# Fitting an antibody to the helices of AriR

An arginine stands out on the helical surface of AriR, a regulatory protein from Escherichia coli, offering a positive charge amid acidic and hydrophobic neighbours. Here an antibody Fv is varied against that surface. Every structure and effect described is computed, and none comes from a binding experiment.

Target: MLEDTTIHNAITDKALSSYFRSSGNLLEEESAVLGQAVTNLMLSGDNVNNKNIILSLIHSLETTNDILKADVIRKTLEIVLRYTADDM

Starting Fv: VH: EVQLVQSGAEVKKPGESLKISCKGSGYNFTNYFMGWVRQMPGKGLEWMGYIFTLVDYIRYSEKFKVQVTISADKSISTAYLQWSSLKASDTAMYYCARSEMRGGFIRPFDVWGQGTLVTVSS VL: DIVMTQTPLSLSVTPGQPASISCRSSQSLVSISGGAFLHWYLQKPGQSPQLLIYEGSNRDSGVPDRFSGSGSGTDFTLKISRVEAEDVGVYYCMQTFQFPLTFGQGTKVEIK

Folding the sequences together gives this model.
Amino acid sequence: MLEDTTIHNAITDKALSSYFRSSGNLLEEESAVLGQAVTNLMLSGDNVNNKNIILSLIHSLETTNDILKADVIRKTLEIVLRYTADDM
Amino acid sequence: EVQLVQSGAEVKKPGESLKISCKGSGYNFTNYFMGWVRQMPGKGLEWMGYIFTLVDYIRYSEKFKVQVTISADKSISTAYLQWSSLKASDTAMYYCARSEMRGGFIRPFDVWGQGTLVTVSS
Amino acid sequence: DIVMTQTPLSLSVTPGQPASISCRSSQSLVSISGGAFLHWYLQKPGQSPQLLIYEGSNRDSGVPDRFSGSGSGTDFTLKISRVEAEDVGVYYCMQTFQFPLTFGQGTKVEIK
Repeated sequence: MLEDTTIHNAITDKALSSYFRSSGNLLEEESAVLGQAVTNLMLSGDNVNNKNIILSLIHSLETTNDILKADVIRKTLEIVLRYTADDM
Repeated sequence: EVQLVQSGAEVKKPGESLKISCKGSGYNFTNYFMGWVRQMPGKGLEWMGYIFTLVDYIRYSEKFKVQVTISADKSISTAYLQWSSLKASDTAMYYCARSEMRGGFIRPFDVWGQGTLVTVSS
Repeated sequence: DIVMTQTPLSLSVTPGQPASISCRSSQSLVSISGGAFLHWYLQKPGQSPQLLIYEGSNRDSGVPDRFSGSGSGTDFTLKISRVEAEDVGVYYCMQTFQFPLTFGQGTKVEIK
């Protein structure tokens, strides 16, 4: 079981981590989805960067049949993409 | 201005290999999915798959996953669709089209290439 | 796979008259937050497809306001309030709710 502090410290993009922390209950489900992705990356020994988080979320979205979970994954993915995308 | 420019029409024989290209310009290539869509003569549109170069992720439609290879070279903003051994049934128009993943959703294909006609005949 | 069924498959319209195209999906395309994952394209003769309507009802930039999309759940409609000669082509609905991405069969719109 991973603590919120452990998950937060593992995320290399500190702006992304801060956004989720500062959102409180507004992003509760999205934070849980993010936390699971981070946990999976840590357990596999992969770098916990935004690109690996995005890939993990895409795989989760493609494998779920749960419409509720899929919607949360999409919202989480949007946030991570916003912190990763280049506007050029 | 956002553009997708595809390689020119191809006339091939069965058994030959082929690699067609789609070059994106006017946007950040890695932030968008690049999809491939087949249109057989006189028929509708079929999604073949896409590539998301931000994370080097490729998804194929089950129908096409053993028939083609999708790839990209992000250093030149170019996606590719490739056959190792063409069949007459591969005769079709092939479009590339980009899709943005913003707003929490996979968005529709908003910009399309001009198409590459591939003709495979004996 | 989500099956997208368009009706009619062909439509012949007198210029200036309205047209309506239906798209039915084999399962709901609406997320819990209310977003619709249904889009409409027009392919004019000899051209690439172009986006008309995204997410059920939003017109893409530069699309005339005579085009409107409506519907929810499994039933979606594209309406053209006054068909013009430039509107000729094949109209496709497409869903992005789940993989594989799927298109309707197309509706060919012609001028009488």

HC and LC mark the antibody's heavy and light chains, and residues without a chain label belong to AriR. Numbering runs sequentially along each chain. Each mutant is compared with the parent, the best design so far.

## 1. HC G103L

What happens when a CDR-H3 glycine gains a side chain?

Prediction: Binding is about the same. Like the glycine, the leucine only grazes E78. Contacts appear elsewhere, including HC I106 against R74, but HC K74 also approaches the like-charged K51. The parent stays.

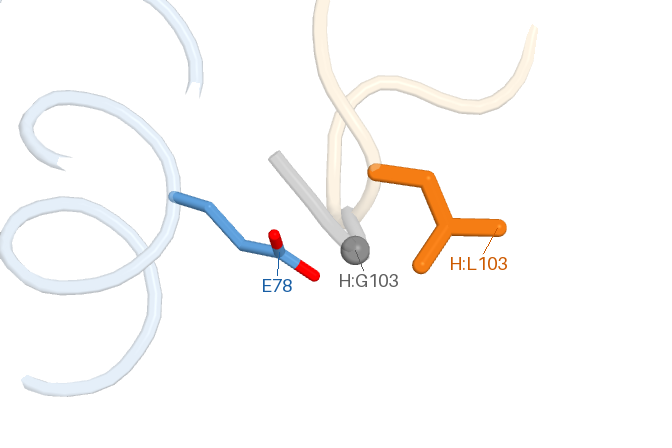
HC G103L beside E78, with the old side chain gray, the new one orange and target residues blue. The close-ups each come from a single predicted structure, whose polar contacts are dashed; the discussion ignores those that don't recur across predictions.

## 2. HC N28T/G103L/F105Y

What if a CDR-H1 threonine and a CDR-H3 tyrosine accompany that leucine?

Prediction: This mutant probably binds worse and is dropped. In the parent, HC N28 brushes D86 and HC F105 rests against R74. The mutant cannot be placed reliably, so its contacts offer no explanation.

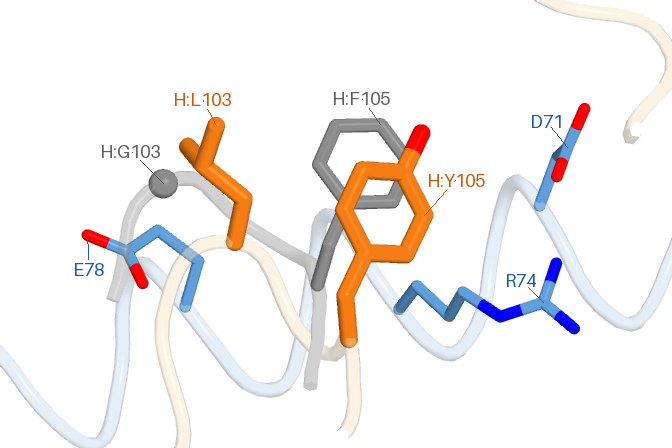
HC G103L/F105Y with D71, R74 and E78.

## 3. HC Y50H/F52I/R102N

How does shrinking two CDR-H2 aromatics and a CDR-H3 arginine play out?

Prediction: The mutant binds worse, so the parent stands. HC Y50 originally hydrogen-bonds to E62, HC F52 covers I58 and L81, and HC R102 has no lasting partner. No dependable complex emerges afterwards. Losing the aromatic contacts may be costly, but no substitution is tested alone.

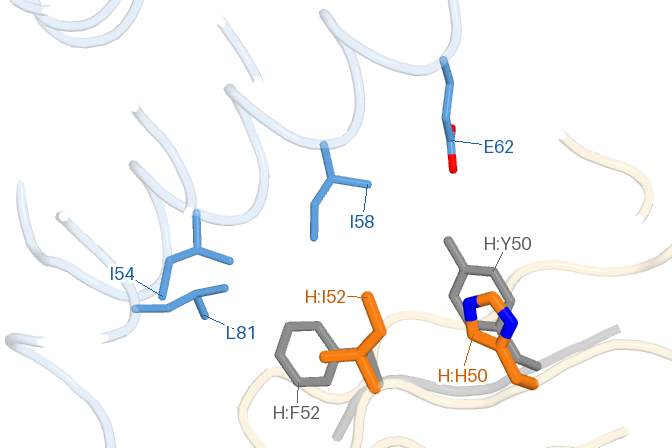
HC Y50H/F52I with I54, I58, E62 and L81.

## 4. LC F97I

What does trading a CDR-L3 ring for a branched side chain do?

Prediction: The mutant binds slightly better and becomes the parent. Isoleucine gives up the ring's contact with I67 but keeps the hydrogen bond to R74, which runs through the backbone. These contacts do not explain the gain.

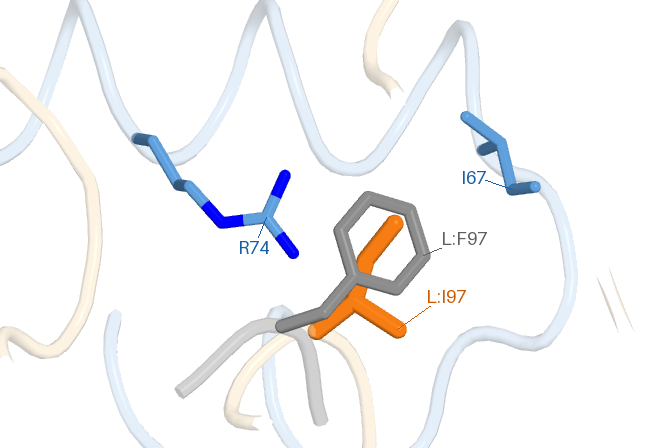
LC F97I with I67 and R74.

## 5. HC F105Y

Does one added hydroxyl in CDR-H3 matter?

Prediction: Binding is worse, and phenylalanine stays. Its ring lies against R74, whereas the tyrosine mutant finds no reliable placement. The polar hydroxyl may be hard to accommodate with the surrounding loops as they are.

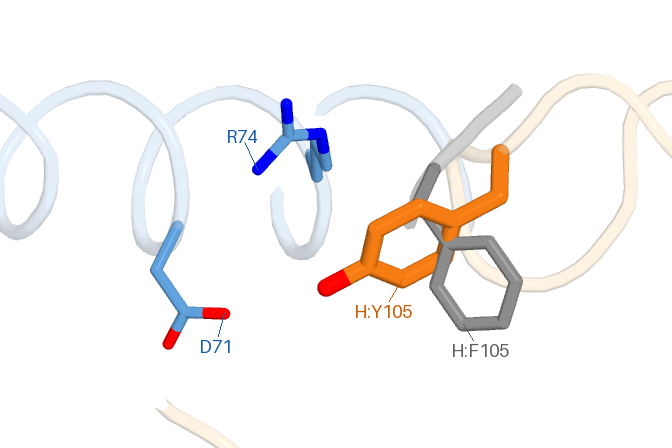
HC F105Y with D71 and R74.

## 6. HC G103L

How does the CDR-H3 leucine fare with LC I97 present?

Prediction: There is little change in binding, and glycine is retained. The leucine now sits against E78 and forms a backbone hydrogen bond to it. However, HC M101 loses L81, which may offset the benefit.

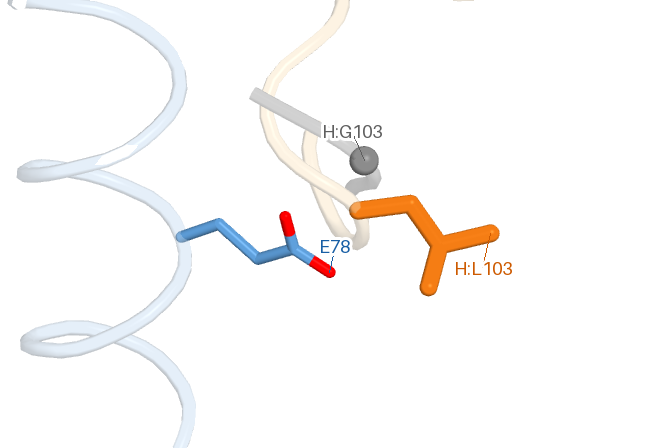
HC G103L with E78.

## 7. LC I32L

What comes of moving a side chain's branch point in CDR-L1?

Prediction: The mutant binds about as well and is not kept. Isoleucine touches L68, while leucine also reaches I67 and makes a backbone hydrogen bond to D71. Extra contacts need not improve predicted binding.

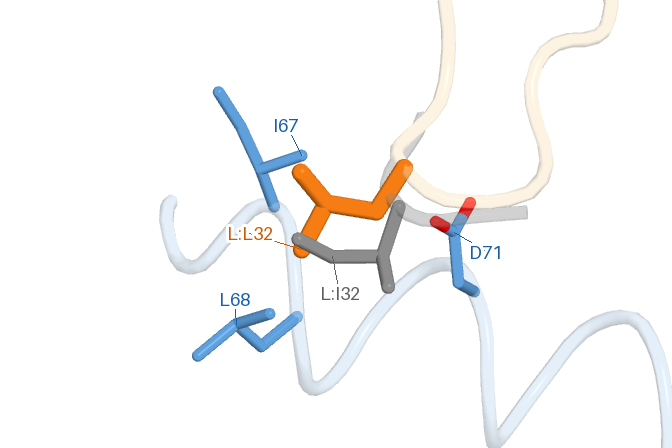
LC I32L with I67, L68 and D71.

## 8. HC E100I/G103L/F105Y

Suppose CDR-H3 loses an acid while gaining the leucine and tyrosine?

Prediction: Binding stays level, and the parent remains. HC position 100 has no stable contact either way, the leucine skims E78 and R82, and the tyrosine meets R74 more loosely than phenylalanine does. Tyrosine's earlier penalty is not evident, suggesting that it depends on context.

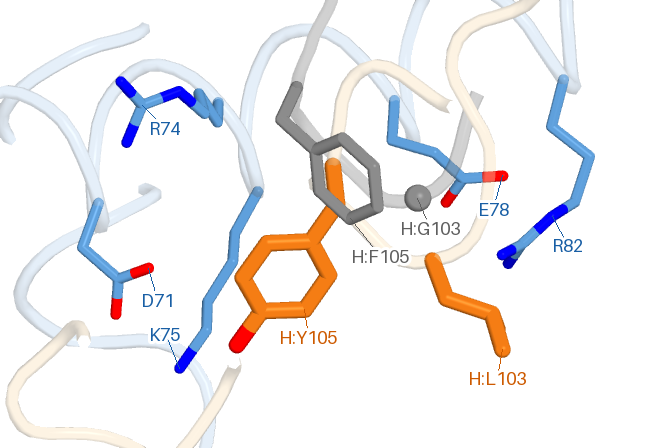
HC G103L/F105Y with D71, R74, K75, E78 and R82.

## 9. HC V55M

What follows from lengthening a hydrophobic side chain in CDR-H2?

Prediction: The mutant binds far worse and is discarded. Valine nestles against K51 and I54, but with methionine no trustworthy complex forms. This spot may have room only for a compact side chain.

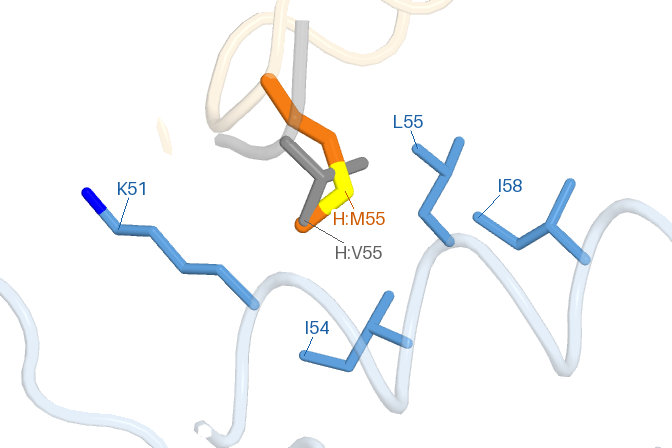
HC V55M with K51, I54, L55 and I58.

## 10. HC N28T

What does the CDR-H1 threonine do alone?

Prediction: Binding is essentially unchanged, so asparagine stays. Its glancing contact with D87 disappears, while HC T30 and HC L54 settle against D86. The position appears peripheral.

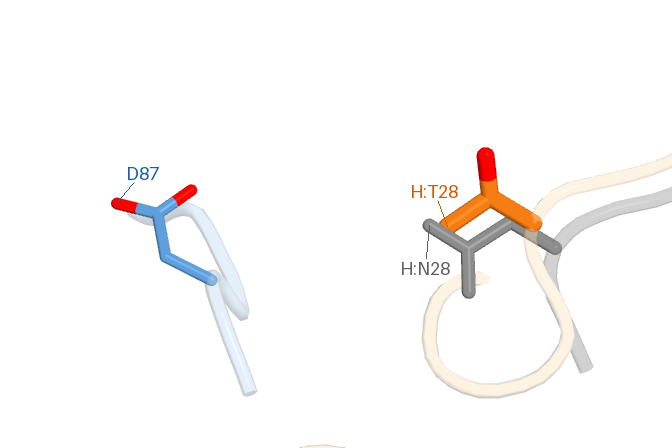
HC N28T with D87.

## 11. HC F52W/E100I/G103L and LC I32L

How does a larger CDR-H2 ring combine with three familiar substitutions?

Prediction: The mutant binds better, and all four carry forward. Tryptophan keeps phenylalanine's hold on I58 and L81, and HC I100 meets M88 where glutamate had no partner. HC L103 engages E78 more closely, LC L32 adds I67, and LC F99 leaves E62. Broader hydrophobic coverage plausibly helps, though no single substitution can take the credit.

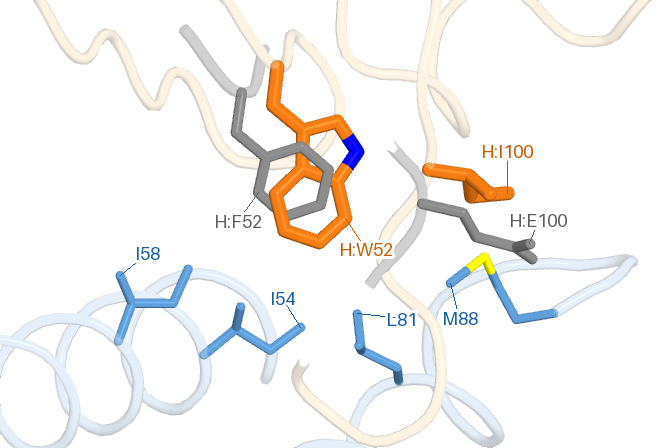
HC F52W/E100I with I54, I58, L81 and M88.

## 12. LC I97Q

What if this CDR-L3 position turns polar?

Prediction: The mutant binds much like the parent, which is kept. Isoleucine by now only brushes R74, and glutamine makes no persistent contact, so this side chain seems to contribute little here.

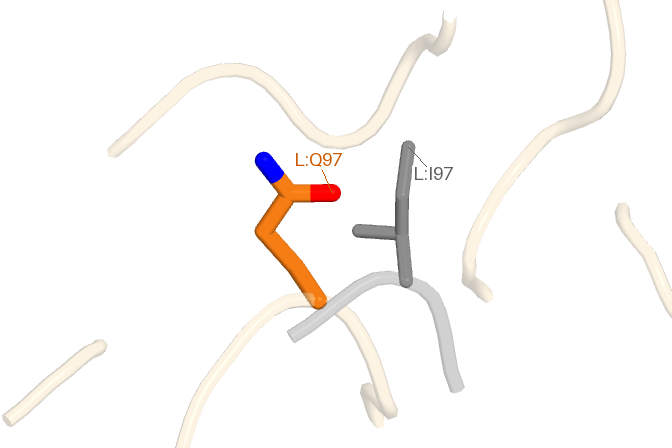
LC I97Q, with no target residue near enough to draw.

## 13. HC L103G

What is the effect of restoring the CDR-H3 glycine?

Prediction: Binding is slightly better, making this the parent. Leucine's close contact and backbone hydrogen bond with E78 give way to light touches on R74 and E78. The contacts do not account for the improvement.

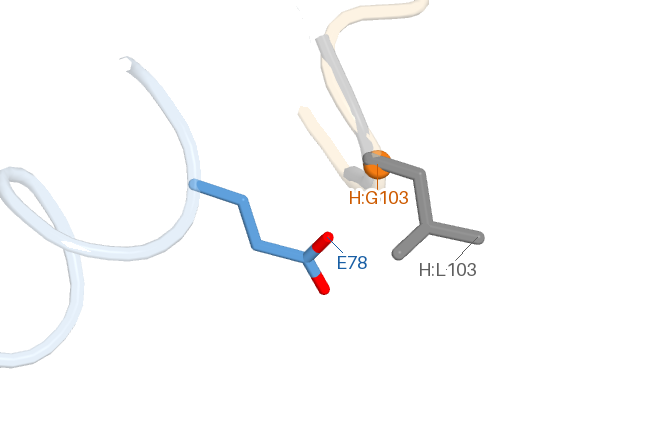
HC L103G with E78.

## 14. HC I100R

How does a positive charge compare with isoleucine in CDR-H3?

Prediction: The mutant binds slightly worse and is set aside. Arginine trades isoleucine's contact with M88 for a salt bridge to D87, and HC N31 and HC R102 lose M88 too. Covering the methionine may be worth more than pairing the charges.

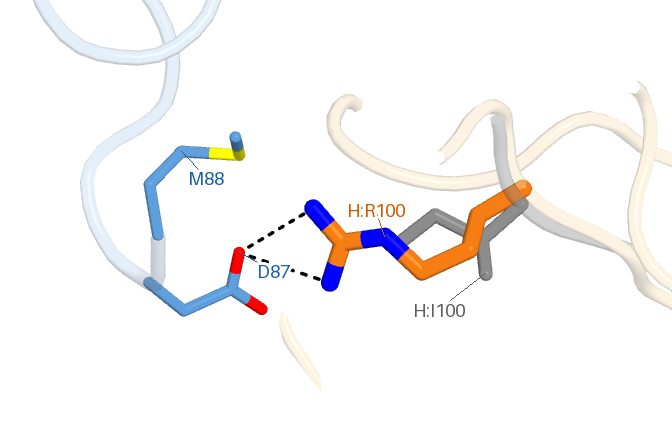
HC I100R with D87 and M88.

## 15. HC G103L/F105Y and LC V30D

What happens when the leucine and tyrosine come with a CDR-L1 acid?

Prediction: Binding hardly shifts, and the parent stays. The leucine regains E78 and the tyrosine preserves the ring contact with R74, while LC position 30 remains unengaged. Contacts lost elsewhere, with L68, L81 and M88, may cancel the gains.

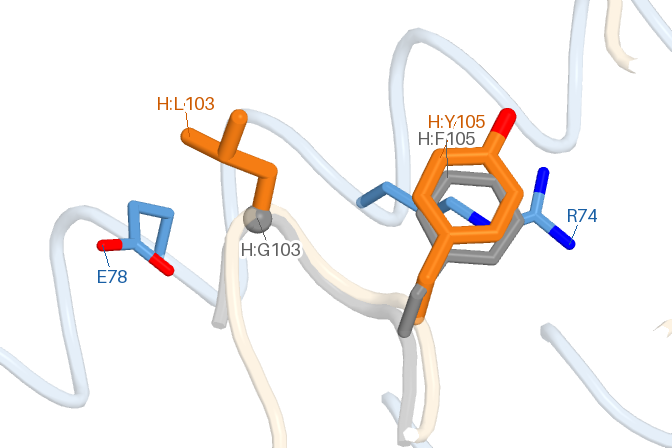
HC G103L/F105Y with R74 and E78.

## 16. HC G103L/F105Y and LC F99A

And if the same pair comes with a CDR-L3 alanine?

Prediction: This mutant binds better and becomes the parent. The tyrosine adds a hydrogen bond to the ring contact with R74, the HC G104 backbone also bonds to R74, and the leucine again engages E78. Neither residue at LC position 99 steadily touches AriR. Removing that ring may let the loops settle differently, but alanine is never tested alone.

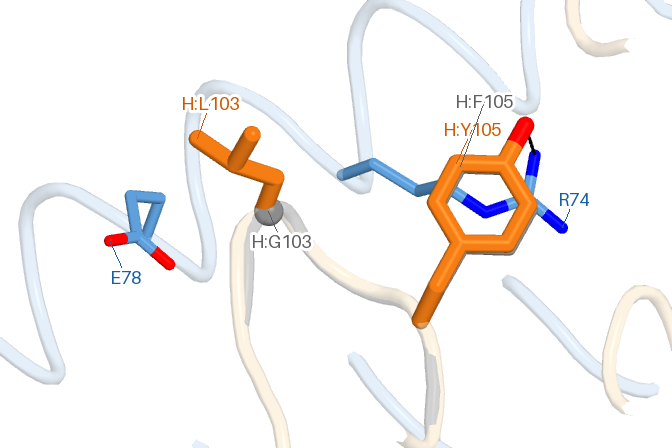
HC G103L/F105Y beside R74 and E78.

## 17. LC S33D

What does replacing a CDR-L1 serine with aspartate do?

Prediction: Binding is about equal, and serine stays. It has no regular partner, whereas aspartate lies near the similarly charged D71. Any repulsion may be mild, or balanced by HC V55 regaining L55.

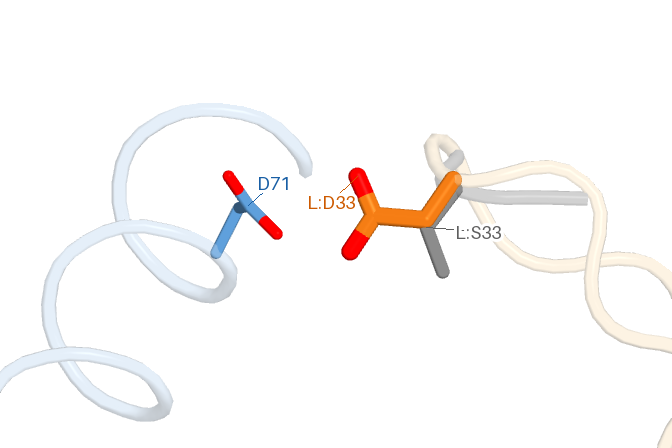
LC S33D with D71.

## The resulting design and what AriR asks of a binder

Mutant 16 is the best overall, carrying HC F52W/E100I/G103L/F105Y and LC I32L/F97I/F99A. It is predicted to bind far better than the starting Fv, with moderate confidence in the modelled interface.

Final Fv: VH: EVQLVQSGAEVKKPGESLKISCKGSGYNFTNYFMGWVRQMPGKGLEWMGYIWTLVDYIRYSEKFKVQVTISADKSISTAYLQWSSLKASDTAMYYCARSIMRLGYIRPFDVWGQGTLVTVSS VL: DIVMTQTPLSLSVTPGQPASISCRSSQSLVSLSGGAFLHWYLQKPGQSPQLLIYEGSNRDSGVPDRFSGSGSGTDFTLKISRVEAEDVGVYYCMQTIQAPLTFGQGTKVEIK

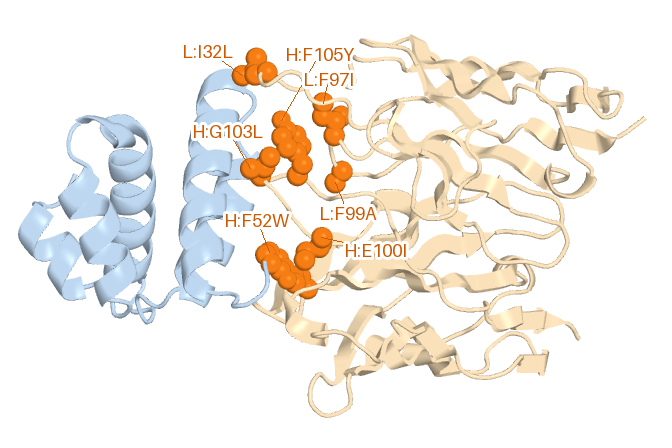
The final complex, with AriR pale blue, the antibody pale orange and side chains that differ from the start as orange spheres.

The predictions favor hydrophobic cover for I54, I58, L77, L81 and M88, supplied by a large aromatic at HC 52, compact valine at HC 55 and nonpolar side chains at HC 100 and HC 101. Polar partners border this patch: HC D56 pairs with K51, while HC Y57 and HC R59 hold E62. CDR-H3 meets R74 with a ring at HC 105 and offers backbone hydrogen bonds to R74 and E78, and an aliphatic residue at LC 32 covers I67.

They disfavor methionine at HC 55, shrinking HC 50, HC 52 and HC 102 together and, mildly, arginine at HC 100. Leucine at HC 103 and tyrosine at HC 105 accompany better predicted binding only in certain combinations, so both are best judged alongside the rest of the design.